The starting design was a helical minibinder of 67 residues, modelled against a phosphoribosyltransferase.

Target sequence: MLQSTKNIGNRIVRTDWGDFPNAMIAHTKDTITTHGQYLKAKSGDIDAALALVDEFLSDDFVESVQKVIADYPDVHILPVHAEEMLGRNKIPMAYALALSEMLGVKMDLNIVQAERAYRTDSDGVGRLLKRVSFDGIVVENRHYVIVDDVITQGGTLADLRAYIENNGGKVILASTLNGKPNSARIPITKATLGQLRKQAGKELEQWWQEQFGYDFPKLTESEARYLAKQIHRHGIDAVRDTLFKARP

Starting design: MIDELLAYLTPDEFEKVLPFLIRRYRRSGGRFAAFRDRAYPNFGPAEARAYARALRRRYRAAQRRRR

The binder's first helix lay against target M93, L97 and M107. Its second crossed a partly hydrophobic, partly acidic surface running from target I46 to E63, and the following loop and third helix reached target E101, M102 and L103. All structures and effects described here are computed predictions, unverified by experiment.

## Design 1: K16→Q/F20→D

Binder K16 formed a salt bridge with target D47, while F20 rested on target L50, V53, D54 and A98. Changing both was predicted to be strongly deleterious. No reliable pose emerged, plausibly because aspartate put a negative charge into a largely hydrophobic site beside target D54.

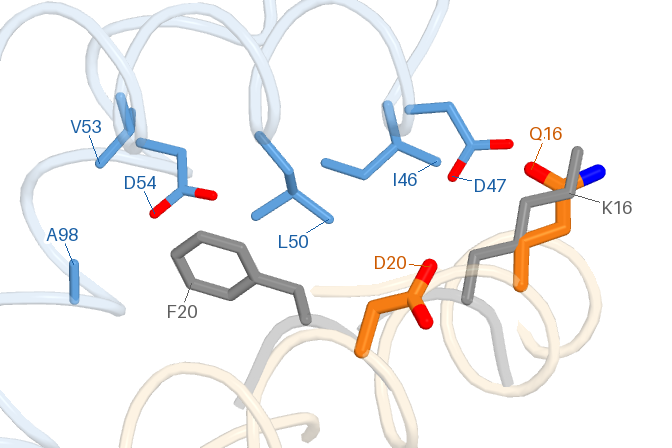
K16→Q/F20→D overlaid on the earlier pose near target D47, L50, V53 and D54, with old side chains gray, new ones orange and target residues blue. Only one of the repeated predictions is pictured each time, with dashes for its possible hydrogen bonds; some don't hold up in repeat predictions, and the text doesn't count them.

## Design 2: R24→T/R27→Y/R66→K

Binder R24 paired with target D54 and D59, R27 paired with D54, and both hydrogen-bonded to the target backbone. R66 only grazed target E84. The modelled interface deteriorated. T24 touched target E101 and M102, but Y27 and K66 made no stable contact, so lost charge pairing was a likely cause.

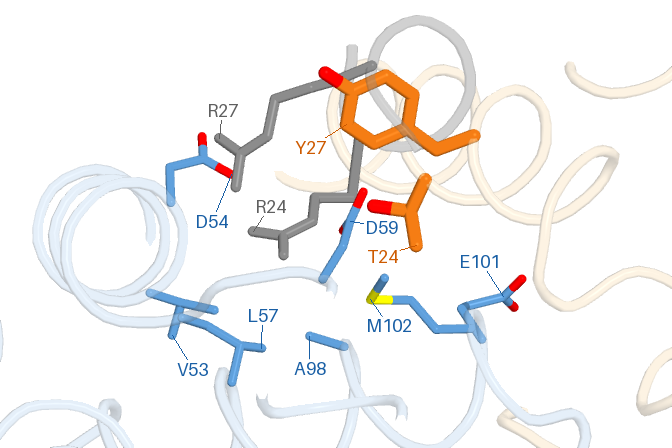
R24→T/R27→Y beside target D54, L57, D59 and M102.

## Design 3: L5→Q/F32→R

Binder L5 contacted target M93, L97 and M107, and F32 covered target D59, V62, E63, M102 and L103. This design ranked worse. Q5 kept the same neighbors, whereas R32 left the surface despite the nearby acids. Both changes probably sacrificed hydrophobic burial.

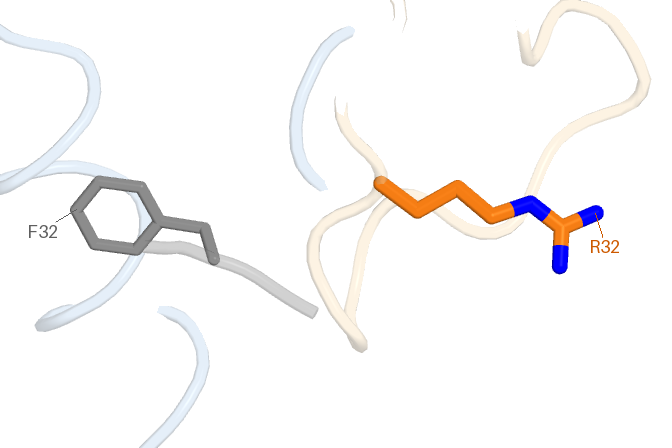
F32→R, with the old binder overlaid on the new pose and no target residue close enough to draw.

## Design 4: L21→A/R24→E/R31→Y

Binder L21 leaned on target E101, R24 paired with target D54 and D59, and R31 with target D60 and E63. Together the changes were predicted to be very harmful. The binder could not be placed confidently; reversing the charge at position 24 may have turned attraction into repulsion.

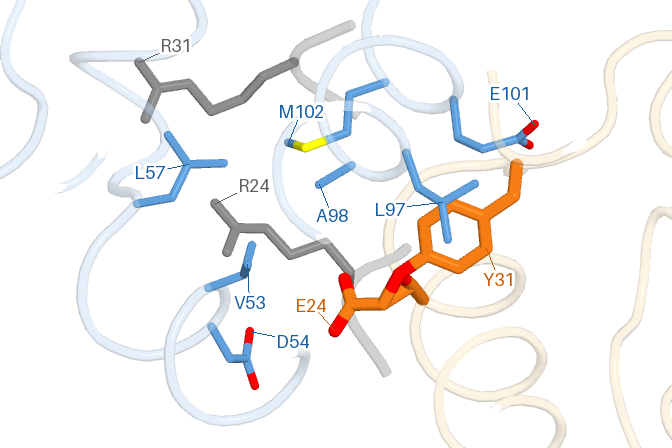
R24→E/R31→Y overlaid on the earlier pose near target D54, L57 and M102.

## Design 5: E13→A/F20→P

Binder E13 formed a salt bridge with target K90, and F20 occupied the patch around target L50. The design ranked far worse and had no dependable pose. Proline removed the aromatic ring and probably disturbed the helix, although the loss of E13 could also have mattered.

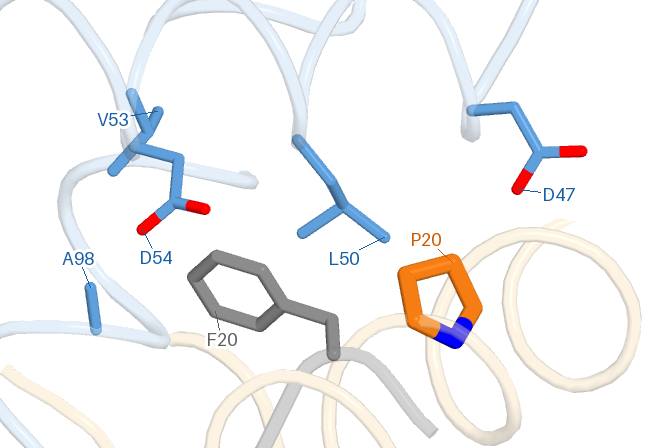
F20→P overlaid on the earlier pose near target L50, V53, D54 and A98.

## Design 6: L5→F/R31→S

Binder L5 sat among target M93, L97 and M107, while R31 paired with target D60 and E63. The combination was predicted to be neutral, and the working design was kept. F5 added contact with target L109, while S31 disengaged. Either the R31 salt bridges were dispensable or the larger ring offset their loss.

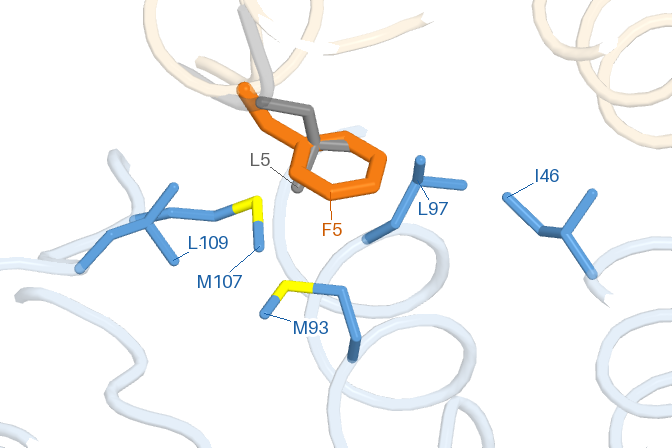
L5→F among target M93, L97, M107 and L109.

## Design 7: F20→V/F35→Y

Binder F20 spanned target L50, V53, D54 and A98, and F35 lay on target E101 and M102. The variant was predicted to bind much more weakly. V20 reached only L50, and Y35 shifted to target Q66 and L103. Valine, though hydrophobic, was probably too small to replace the ring.

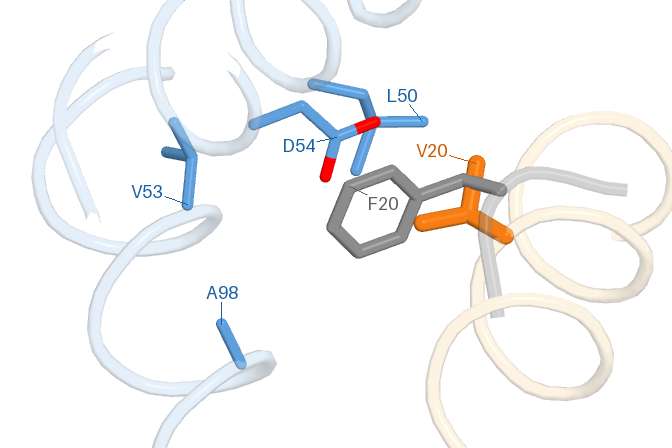
F20→V facing target L50, V53, D54 and A98.

## Design 8: E4→D/R31→S

Binder E4 touched target K106 and hydrogen-bonded to the M107 backbone; R31 paired with target D60 and E63. The modelled interface deteriorated sharply, leaving no trustworthy pose. Since R31→S had been tolerated alongside L5→F, suspicion fell on the shorter aspartate. However, design 6 had lost the E4 hydrogen bond without penalty, so that bond alone was no explanation.

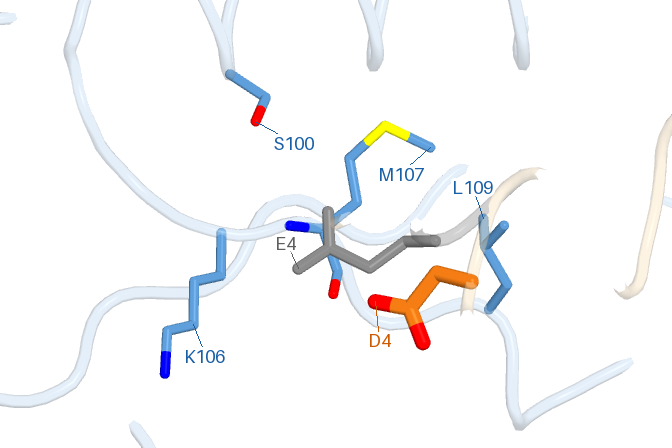
E4→D near target S100, K106, M107 and L109.

## Design 9: E4→D/E13→L/R31→S

The previous pair was joined by a change at binder E13, which touched target I46 and paired with K90. This too was predicted to be highly deleterious. The pose remained uncertain, so leucine offered no rescue and its own effect could not be read.

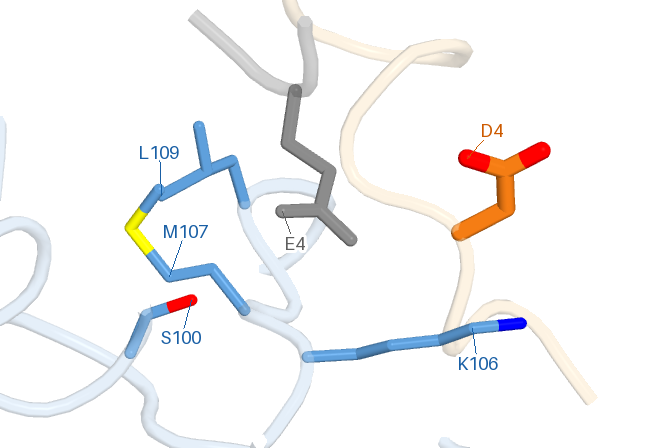
E4→D overlaid on the earlier pose near target K106, M107 and L109.

## Design 10: E4→S/R31→I/R38→N

Binder E4 contacted target K106 and M107, R31 paired with target D60 and E63, and R38 with target E101. The design ranked far worse. No confident placement was found, perhaps because several polar contacts were removed at once.

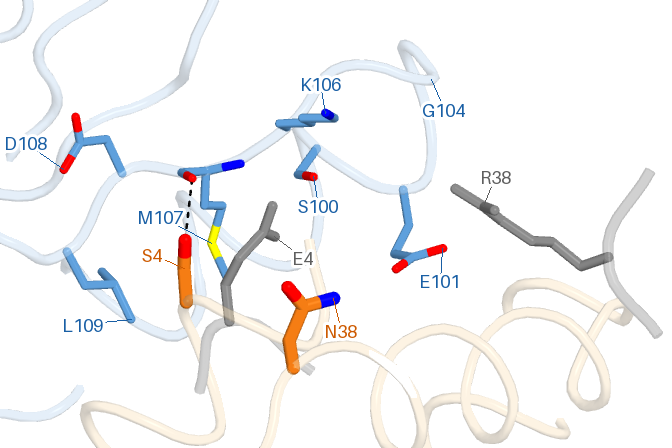
E4→S/R38→N near target E101, K106 and M107.

## Design 11: R38→A/A54→E

Binder R38 formed a salt bridge with target E101, whereas binder A54 made no stable contact. The changes were predicted to be beneficial, and both entered the working design. Neither new residue engaged the target, but binder R58 took over the pairing with E101, and I2 gained contact with target L97 and M107. E4 lost its hold on M107. The gain was probably indirect and could not be assigned to either change.

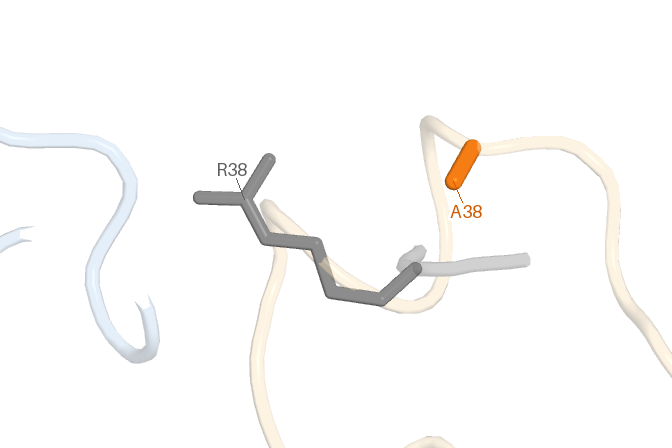
R38→A, with the old binder overlaid on the new pose and no target residue close enough to draw.

## Design 12: F20→M/R27→H/L55→K

In the new working design, binder F20 also reached target L97, R27 paired with target D59, and L55 had no lasting contact. Replacing them was predicted to be very harmful. No reliable pose remained. Flexible methionine may have filled the site less well than a flat ring, and mostly uncharged histidine would pair poorly with D59.

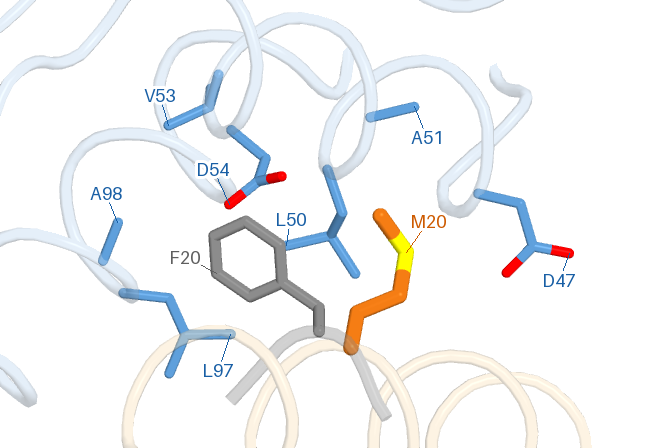
F20→M near target L50, V53, L97 and A98.

## Design 13: L9→A/V17→I/F35→Y

Binder L9 brushed target I46, V17 touched target L97, and F35 lay on target M102. The changes were predicted to be harmless but were not retained. A9 made no stable contact, I17 stayed on L97, and Y35 moved to target Q66 and L103. Tolerance of Y35 here pointed to F20→V as the main liability in design 7.

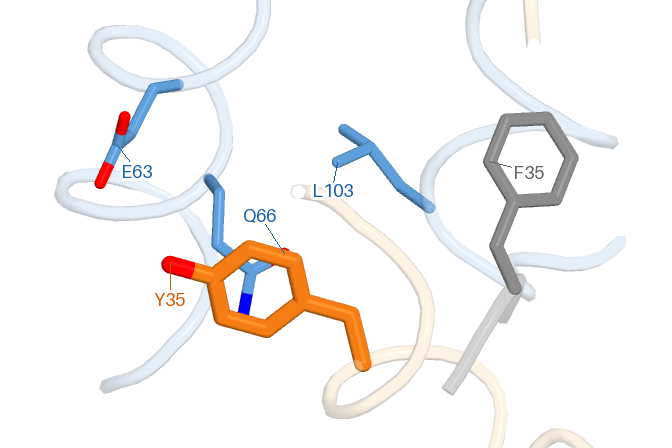
F35→Y near target E63, Q66 and L103, with the old binder overlaid on the new pose.

## Design 14: E4→K/K16→L/R58→K

Binder E4 rested on target L109, K16 on target I46 and D47, and R58 paired with target E101. Much weaker binding was predicted. K4 hydrogen-bonded to target N110, L16 touched only D47, and K58 lost the salt bridge. Removing positive charge from beside D47 and E101 may have outweighed the new bond.

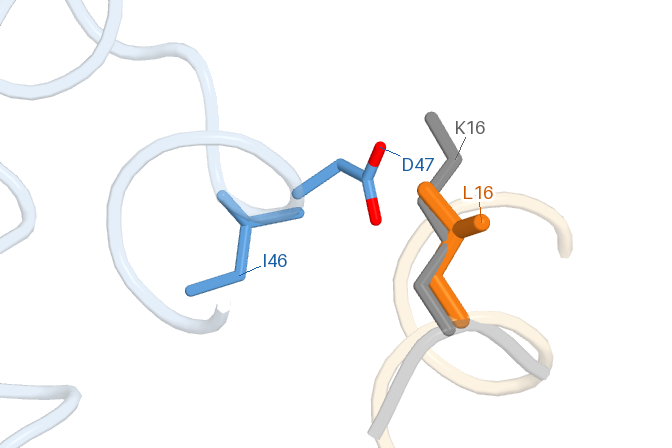
K16→L beside target I46 and D47.

## Design 15: R27→I/R66→E

Binder R27 paired with target D59 and hydrogen-bonded to the L57 backbone, while R66 had no stable partner. The design ranked far worse, with no dependable pose. Isoleucine could make neither interaction, and both changes left the binder less positive against an acidic surface.

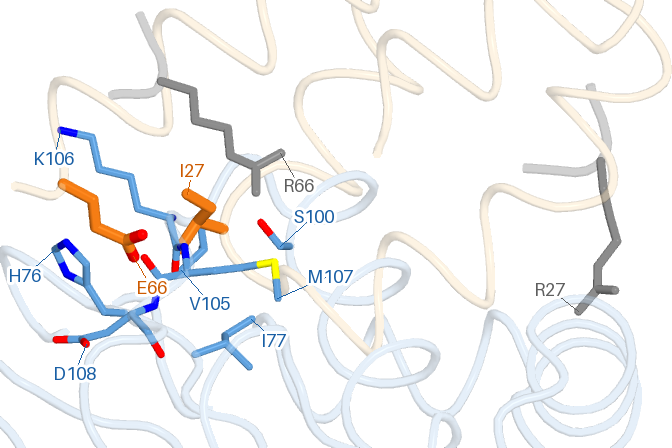
R27→I/R66→E overlaid on the earlier pose, with target S100, V105, K106 and M107 among the residues drawn.

## Design 16: Y25→F/A33→K/A39→G

Binder Y25 and A39 had no persistent target contact, and A33 only skimmed target Q66. The modelled interface improved, and all three changes were carried forward. None of the new residues engaged the target steadily, so the contacts did not explain the gain.

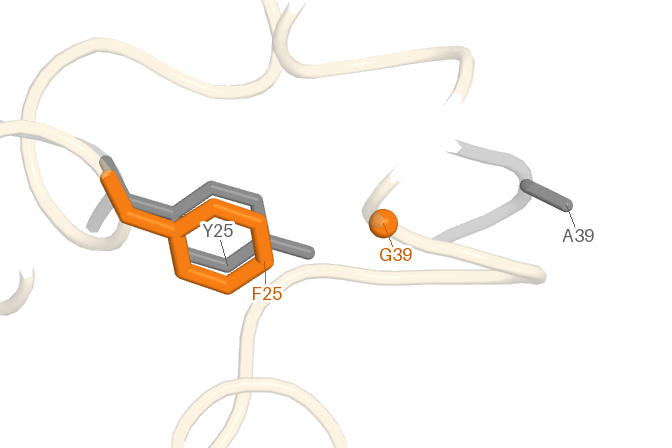
Y25→F/A39→G, with no target residue close enough to draw.

## The best design and the target's preferences

Design 16 was the best overall. It carried Y25→F/A33→K/R38→A/A39→G/A54→E, ranked far better than the start and had a confidently predicted interface.

Final design: MIDELLAYLTPDEFEKVLPFLIRRFRRSGGRFKAFRDAGYPNFGPAEARAYARELRRRYRAAQRRRR

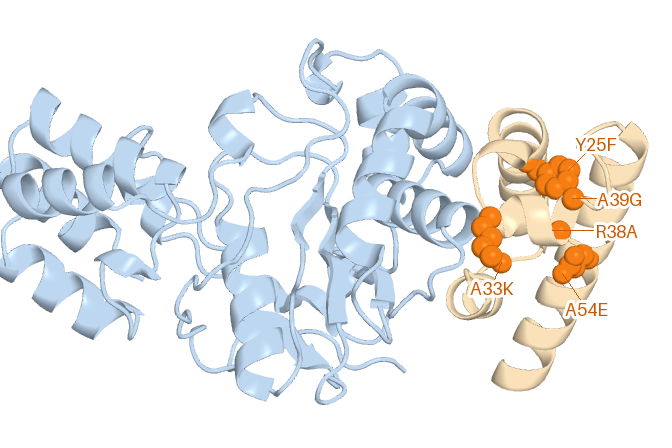
The final complex, with the target pale blue, the binder pale orange and side chains that differ from the start shown as orange spheres.

Because changes were always combined, preferences at single positions remained inferences. The predictions favored hydrophobic side chains at binder positions 2, 5 and 17 around target L97, and phenylalanine at position 32 over target V62, M102 and L103. The most consistent preference was for binder F20 on target L50, V53 and A98: every design replacing it ranked far worse.

Around these anchors, the predictions favored complementary charge: binder R24 and R27 at target D54 and D59, K16 near target D47, R58 at target E101, and E13 at target K90. Binder E4 was also best retained, for unclear reasons, whereas R31 and R38 could be replaced in some combinations. The predictions argued against shrinking the hydrophobic anchors or making them polar, placing proline in the second helix, and removing or reversing the central positive charges. The gains came from preserving this core while altering residues at or beyond its edge.